The binder covers a largely hydrophobic patch on a bacterial response regulatory domain, where one face of a helix near the N-terminus lies beside a loop and the start of the C-terminal helix. The binder is a nanobody, numbered sequentially along its chain rather than by an antibody scheme. All the structures and outcomes described here are computed predictions, and none comes from an experiment.

Target sequence: METSPKSILIIDDEEAIVLLLTTIFGLYGYTSHSCTQPLHAFRMAEELKPDLIILDIAMPEKDGYEICVELKASPSTRNIPIIMLTALALNQDRRKGLEAGADGFVFKPFDPQVVMAEIGRLLS

Starting binder: EVQLVESGGGLVQAGGSLRLSCVASGIIVGKRLLAWYRQPPGNERDWVATIFGEIIMYADSVKGRFTVSRDNAKNTLYLQMNSLEPEDTATYYCWDLKGDIWGQGTLVTVSS

In silico complex, binder last:
């Protein structure tokens, strides 16, 4: 019997997106943690060991593809499902994310119901 | 009990404008994540916009043409729709995420 809420790490440098996602996830009963500094993302994932990661692609200094590759290469984090948040409409970006090991995708700007459906699919 | 009631739909010519209202009871509009969705005839419901606090997010298809706002004194959410196109024809719904409550919808028809 599951008694603890699942935890989600949000990696996105846009604080408004983080606040919106944290609010949505909290209303669905998830615990959220956030990382707005992409250079710290790998370390936070290792320390927190979240049940799922939301990962923005387009960030300064270190993009989401690089972070996804690092997470999937490490034994401590490779089994954590990763949903990438992508700006609209590049099939090339989706292919690159899948090659980096992403488990799912959500387009920005996002429909809250689509985000929750993807999380449910990956955490089921 | 949470209730959401949409109004303001109607027939408008392409290029025209309409403002939809969603009057809420049982919740405080300014403290909820609310959204507008639309269902074109014979199609699935599409997301239009989300508002939570000062954060507003729009679907790309309506960005620049539609504006979400609220009036906390009237506990009402608005959708201002400008530069309407025939593809905007749909029944429009407001949605309260926490309660998973939908309004009854208001029909917008945009004629060419």
């Amino acid at each position: 019997m599951e008694t603890s809420p699942k935890s989600i790490l949000i990696i996105d440098d846009e604080e408004a997106i983080v606040l919106l996602l944290t609010t949505i996830f909290g209303l669905y009963g998830y615990t959220s943690h956030s990382c707005t500094q992409p250079l710290h993302a790998f370390r936070m994932a290792e320390e927190l060991k979240p049940d799922l990661i939301i990962l923005d692609i387009a960030m300064p200094e270190k993009d989401g593809y690089e972070i996804c590759v690092e997470l999937k290469a490490s034994p401590s984090t490779r089994n954590i499902p990763i949903i990438m948040l992508t700006a609209l409409a590049l099939n090339q970006d989706r292919r690159k994310g899948l090659e980096a090991g992403a488990d799912g995708f959500v387009f920005k700007p996002f429909d809250p119901q689509v985000v929750m459906a993807e999380i449910g699919r990956l955490l089921s | 009990e949470v209730q959401l009631v949409e109004s303001g739909g109607g027939l408008v010519q392409a290029g025209g404008s309409l403002r939809l209202s969603c009057v809420a009871s049982g919740i405080i509009v300014g403290k909820r994540l609310l959204a507008w969705y639309r269902q074109p005839p014979g199609n699935e419901r599409d997301w239009v916009a989300t508002i939570f606090g000062e954060i507003i997010m729009y679907a790309d298809s309506v960005k620049g043409r539609f504006t979400v706002s609220r009036d906390n004194a009237k506990n009402t959410l608005y959708l201002q729709m400008n530069s309407l196109e025939p593809e905007d024809t749909a029944t429009y719904y407001c949605w309260d995420l926490k309660g998973d409550i939908w309004g009854q919808g208001t029909l917008v028809t945009v004629s060419s």

On the target, the first helix presents A16, L19, L20, T23, I24, L27 and Y28. The loop supplies P109, F110 and D111, and the following helix begins with P112 and Q113. The binder meets the first helix with L33 from CDR1, F52, I55 and M57 from CDR2, and L97 and K98 from CDR3. Its framework residues Y37, W47, D60 and W102, together with W95 of CDR3, cover the stretch from target P109 to Q113, where binder Y37 donates a hydrogen bond to D111. Each variant is built on the running best, initially this starting design, and compared with it.

The first edit is I55->L in CDR2, where the isoleucine rests against target A16, L19 and L20. In the prediction, I55->L appears detrimental to binding. The variant has no reliable placement on the target, so there are no new contacts to read. Leucine is just as large and about as greasy but branches one carbon farther out, which suggests that shape matters here.

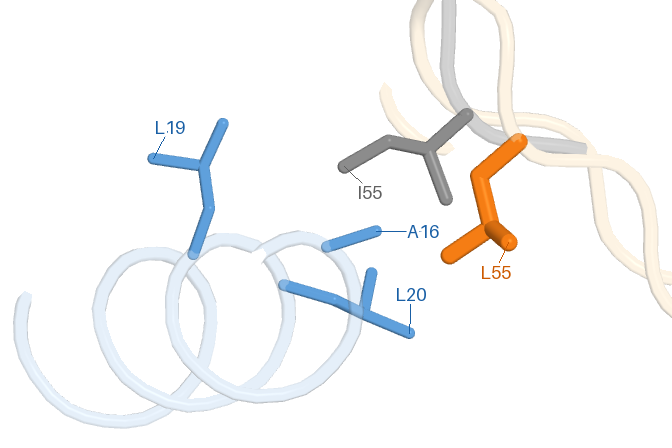
Close-up of I55->L with target A16, L19 and L20, showing the old side chain in gray, the new one in orange and the target's residues in blue. Here and below, any dashes link polar atoms that lie close in one sampled model; the text counts only contacts that most of the models share.

I55->N puts a small amide against the same target residues, A16, L19 and L20. This variant is predicted to bind less tightly than the running best, and its position is also uncertain. Those target side chains offer no hydrogen-bonding partner, so an amide would probably give up water and get little in return.

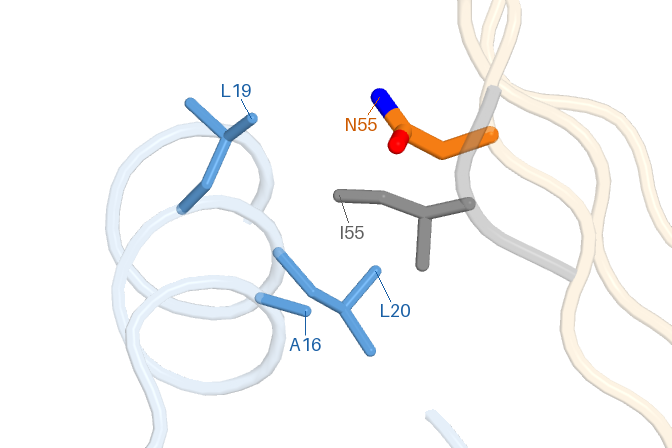
Close-up of I55->N with target A16, L19 and L20.

M57->N changes a CDR2 methionine that bridges target L20 on the helix and P109 and F110 on the loop. I'd call M57->N a heavy loser for predicted binding. No convincing complex emerges. Asparagine may be too short to fill the space, leaving its polar end among nonpolar groups.

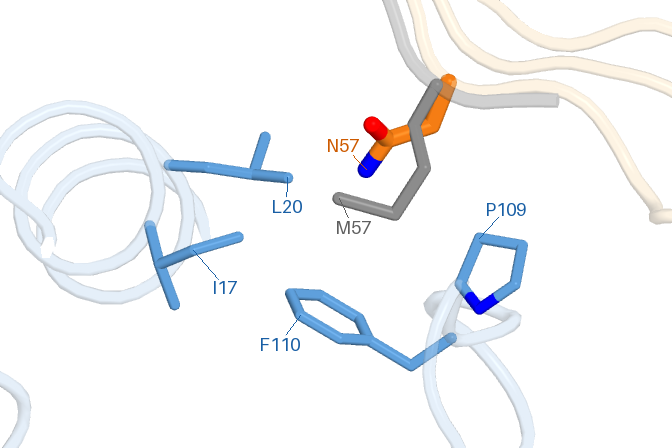
Close-up of M57->N with target I17, L20, P109 and F110.

L33->K replaces the CDR1 leucine that leans on target I24. The predicted outcome is a large loss of affinity, with no dependable binding geometry. My inference is that this spot needs a nonpolar side chain, and that lysine's charge is costly beside the hydrophobic face of the helix.

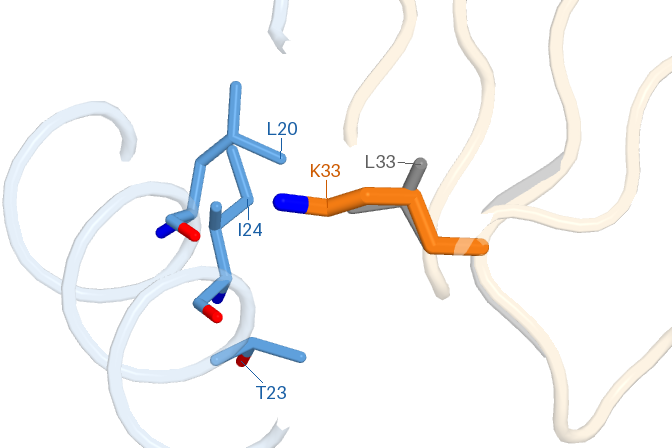
Close-up of L33->K with target L20, T23 and I24, the variant laid onto the earlier design's pose.

T50->G removes a CDR2 side chain that only grazes target L20 and P112. All told, the variant is expected to bind far more weakly, and it cannot be placed with any certainty. Such light contacts do not explain so large an effect. Threonine suits a β-strand and glycine loosens one, so the residue may be supporting the binder's own structure.

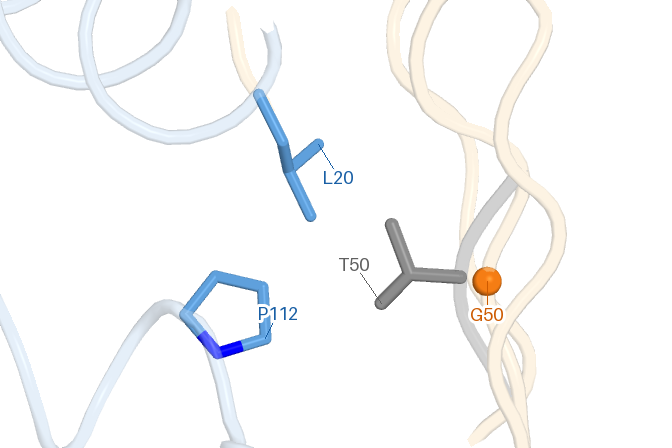
Close-up of T50->G with target L20 and P112, the variant laid onto the earlier design's pose.

M57->Q returns to the methionine lying across target L20, P109 and F110. Predicted affinity goes up, and this variant becomes the running best. The glutamine keeps the contact with L20 but not those with the loop, so the contacts alone do not account for the gain. It is one methylene longer than asparagine, which plausibly lets it lay carbon against L20 while its amide reaches toward water.

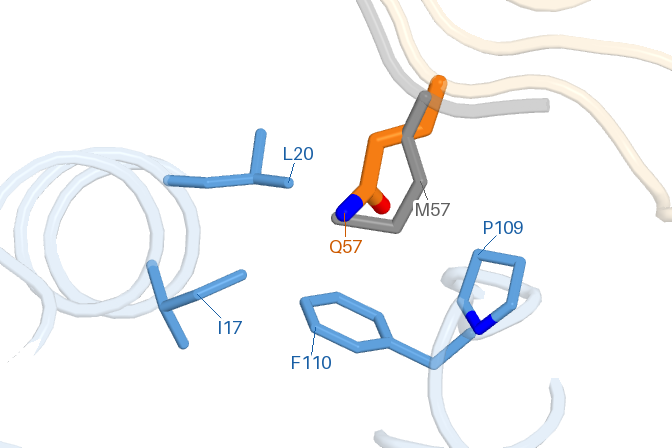
Close-up of M57->Q with target I17, L20, P109 and F110.

With Q57 in place, I55->Q tries the same amide at the isoleucine covering target A16, L19 and L20. The edit appears detrimental to modelled binding. Glutamine retains A16 but loses both leucines. A flexible, polar side chain seems a poor substitute for a compact hydrophobic one on this part of the helix.

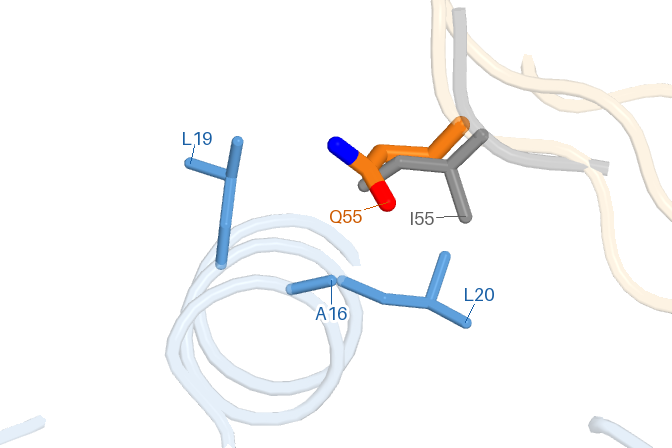
Close-up of I55->Q with target A16, L19 and L20.

L33->G strips away the CDR1 side chain that touches target I24. This variant is predicted to bind much less tightly than the running best, and no clear docking arrangement survives. Glycine probably leaves a hole and makes the backbone more flexible. Taken with the lysine result, it argues that position 33 needs nonpolar bulk.

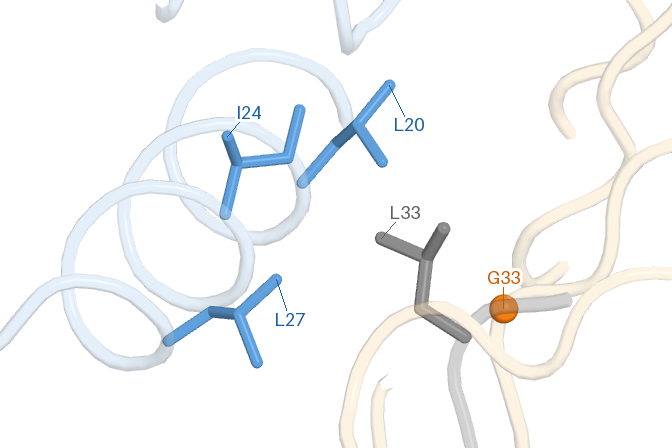
Close-up of L33->G with target L20, I24 and L27.

L97->Y alters the CDR3 leucine nestled among target I24, L27 and Y28. I'd call L97->Y a big loser for computed affinity. The variant finds no trustworthy orientation on the target. A rigid ring tipped with a hydroxyl may be too long and too polar for a nook that accommodates leucine.

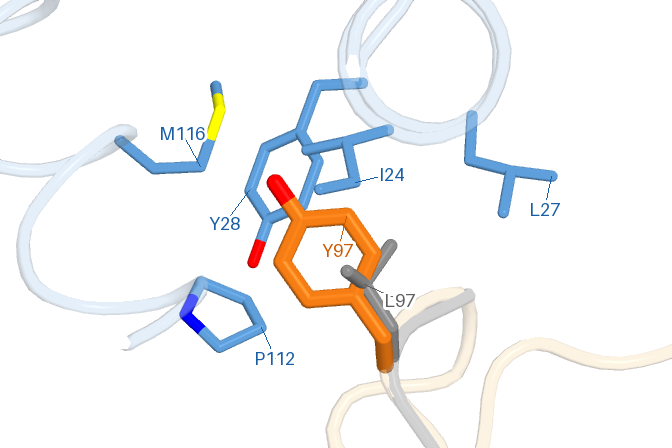
Close-up of L97->Y with target I24, L27, Y28, P112 and M116, the variant laid onto the earlier design's pose.

Y58->D swaps a CDR2 tyrosine that only brushes target P109 for an acid. The prediction is essentially no change in affinity, so the running best keeps Y58. The aspartate is just as marginal to P109. Nearby, binder Q57 picks up P109 while binder I55 lets go of target L20. Tolerance of so drastic a swap suggests that position 58 lies mostly outside the interface.

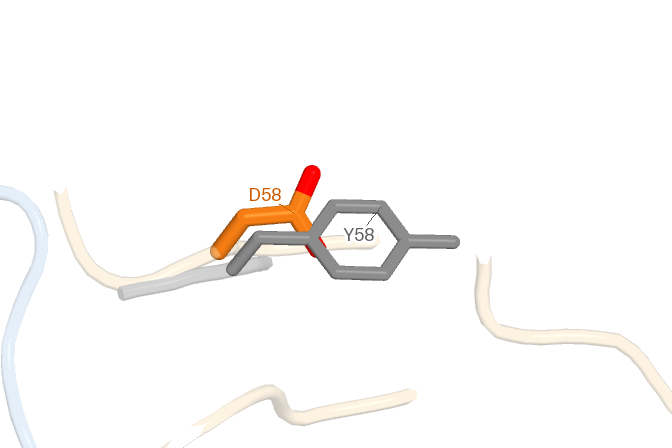
Close-up of Y58->D, with no target residue near enough to be drawn.

I55->W places the largest side chain where isoleucine meets target A16, L19 and L20. All told, the variant is modelled as binding far more weakly, with no credible fit to the target. The indole probably cannot be accommodated against the helix, and being hydrophobic does not seem to be enough at this position.

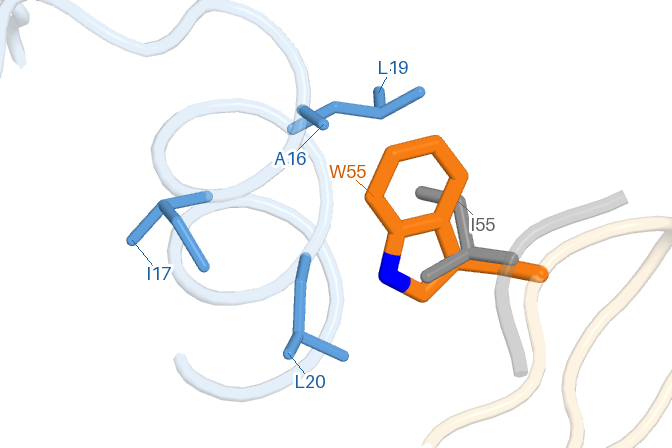
Close-up of I55->W with target A16, I17, L19 and L20.

F52->W enlarges the CDR2 ring that sits against target T23. Predicted affinity goes down. Yet the tryptophan keeps T23, forms a hydrogen bond to it and also reaches target L20, so the contacts do not explain the loss. Fitting the larger ring may carry a cost that outweighs the added interactions.

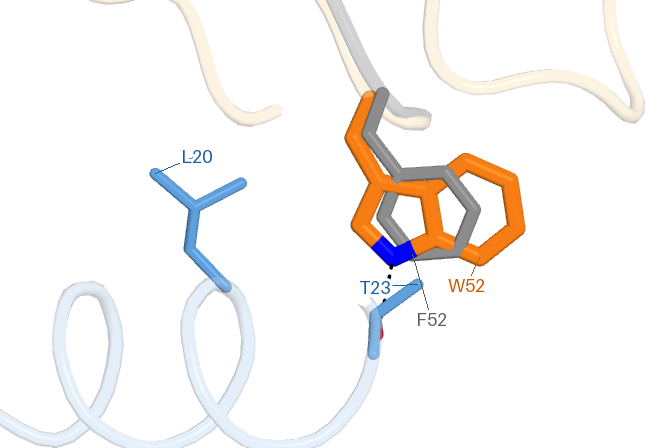
Close-up of F52->W with target L20 and T23.

F52->L replaces that same phenylalanine over target T23 with an aliphatic side chain. In the prediction, F52->L appears beneficial to binding, and it joins Q57 in the running best. The leucine touches both target L20 and T23, while binder I55 gives up L20. Since tryptophan reaches the same residues, the advantage probably lies in size and shape, with the smaller leucine settling against the helix more easily than either ring.

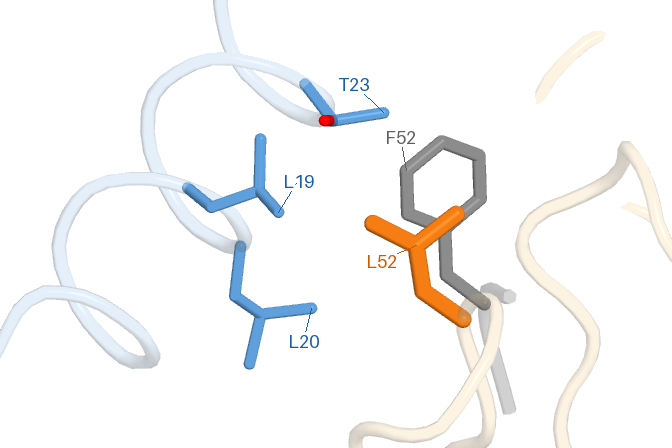
Close-up of F52->L with target L19, L20 and T23.

L97->I moves the branch point of the CDR3 leucine that contacts target I24, L27 and Y28. This variant is expected to bind about as tightly as the running best, which keeps L97. Isoleucine holds on to L27 and trades I24 and Y28 for target P112. The site seems to accept either aliphatic shape at this size.

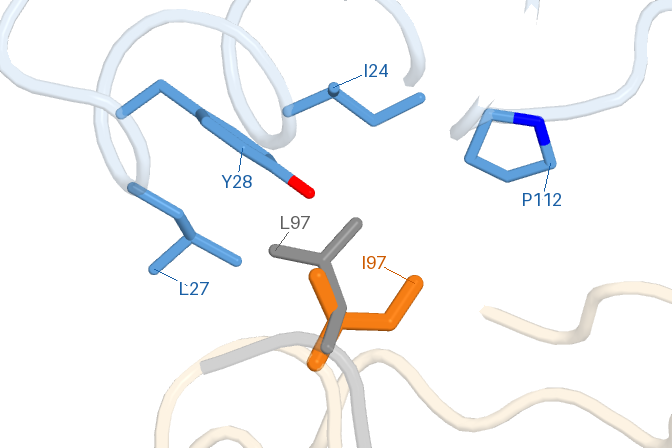
Close-up of L97->I with target I24, L27, Y28 and P112.

I55->L is now tried alongside L52 and Q57, with the isoleucine touching target A16 and L19. I'd call I55->L a loser for predicted binding in this setting too. The leucine shifts onto target L20 and abandons A16 and L19. That supports the idea that isoleucine's branching close to the backbone is what suits this end of the helix.

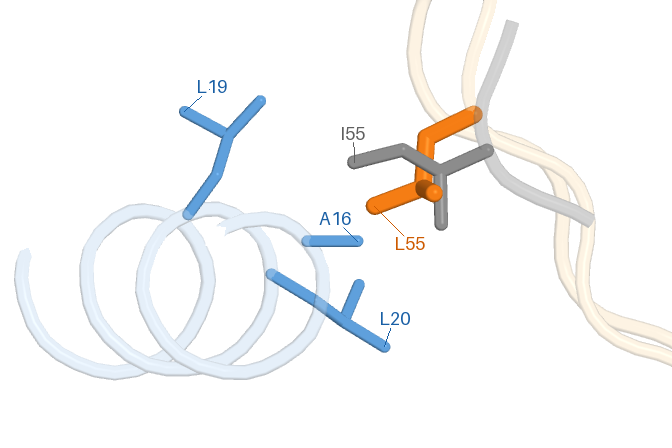
Close-up of I55->L with target A16, L19 and L20.

T50->H puts a ring in place of the threonine at the fringe of target L20 and P112. The predicted outcome is a steep loss of affinity. Histidine makes fuller contact with both residues, but it may crowd the interface or bury polar nitrogens without partners. With glycine also faring badly, this position seems to need something close to threonine in size.

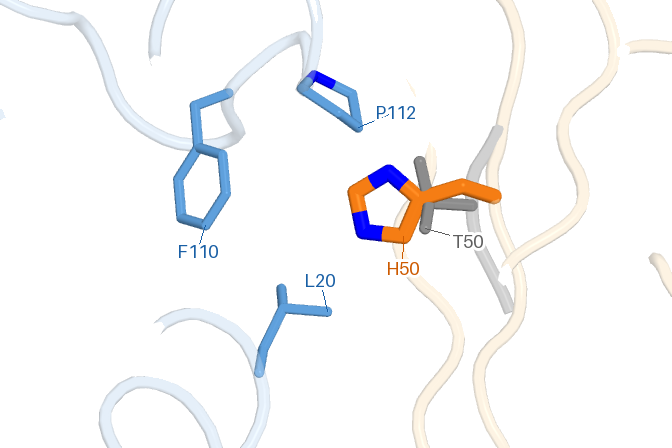
Close-up of T50->H with target L20, F110 and P112.

K98->G deletes the CDR3 lysine side chain that lies along target L27. All told, the variant is predicted to bind more strongly, and G98 is carried forward with L52 and Q57. Glycine hardly reaches L27, but binder L33 gains target T23 and binder L97 gains target P112. Removing a charge beside a leucine, or freeing the CDR3 backbone, may let the neighbouring residues seat better.

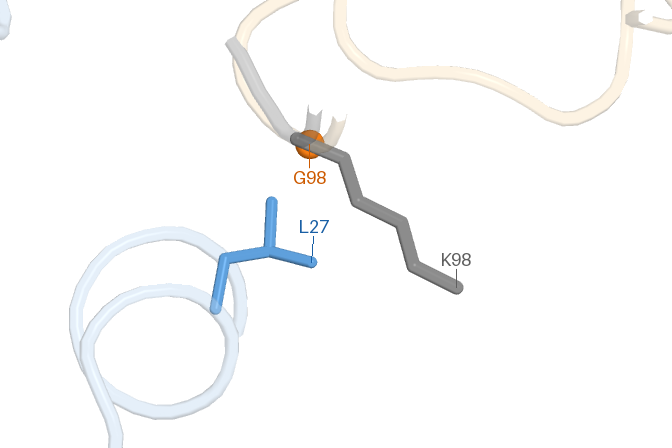
Close-up of K98->G with target L27.

Q57->D shortens and charges the glutamine, which in the running best touches target L20 and P109. Predicted affinity goes down. The aspartate only skims target L20, P109 and F110, and binder L33 loses target T23. Like asparagine, it is probably too short to contribute much nonpolar contact, and its carboxylate has no complementary charge among these residues.

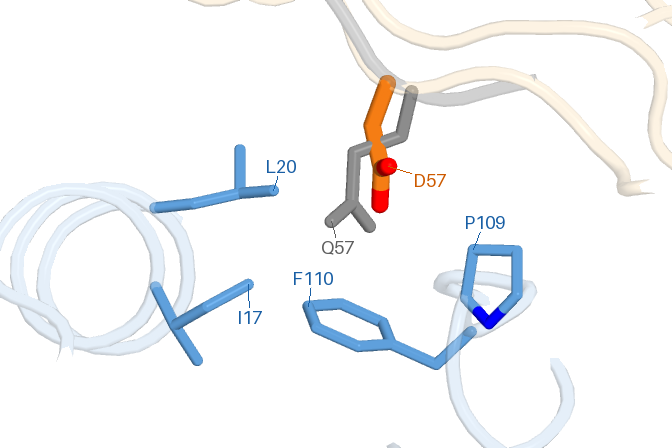
Close-up of Q57->D with target I17, L20, P109 and F110.

L97->F introduces a ring where the CDR3 leucine now meets target L27, Y28 and P112. The edit appears detrimental to computed binding. Phenylalanine keeps Y28 and P112 and reaches target I24, but it loses L27, and binder Q57 comes away from target P109. As tyrosine also did poorly, aromatic bulk itself is the likely difficulty, perhaps nudging the binder out of register.

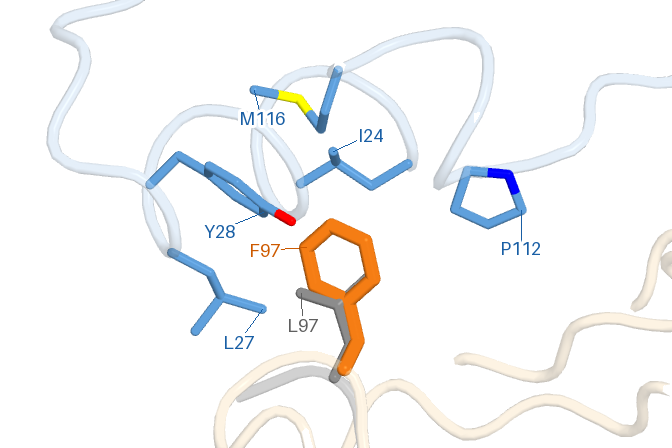
Close-up of L97->F with target I24, L27, Y28, P112 and M116.

The best design overall is F52->L/M57->Q/K98->G. It is predicted to bind far better than the starting design, and its interface is modelled with confidence.

Final binder: EVQLVESGGGLVQAGGSLRLSCVASGIIVGKRLLAWYRQPPGNERDWVATILGEIIQYADSVKGRFTVSRDNAKNTLYLQMNSLEPEDTATYYCWDLGGDIWGQGTLVTVSS

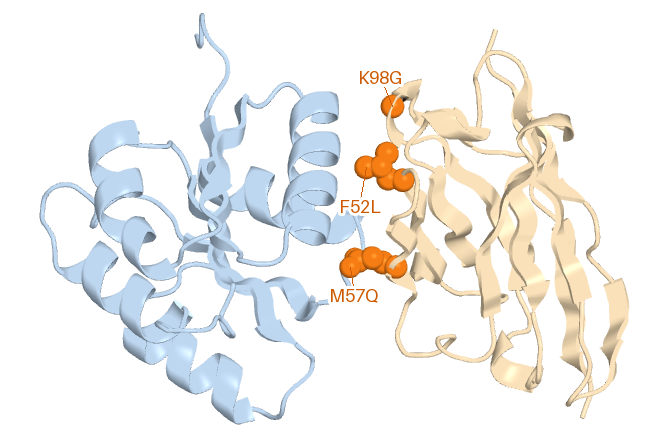
The whole final complex, with the target in pale blue, the binder in pale orange and the side chains that differ from the start as orange spheres.

For this target, the predictions favor a row of medium-sized aliphatic side chains along the first helix. Binder I55 covers target A16 and L19, and no replacement tried matches it. Binder L52 covers L20 and T23, and binder L33 covers L20, T23 and I24. Binder L97 spans target L27, Y28 and P112, with isoleucine a comparable alternative. Between the helix and the loop, position 57 does best with glutamine, which is long enough to reach target L20 and P109. Position 50 is best left as threonine, position 98 prefers glycine to lysine, and position 58 tolerates either tyrosine or aspartate.

The rest of the interface rests on binder W47 across target P109 to P112, binder Y37 with its hydrogen bond to D111, binder D60 against P109 and binder W95 against Q113. These residues were never edited, so their importance is inferred from their contacts alone.

The predictions argue against aromatic rings at 52, 55 and 97, amides or leucine at 55, short polar side chains at 57, lysine or glycine at 33, and glycine or histidine at 50. On this surface they favor a side chain that fits comfortably over a larger one that merely touches more of the target.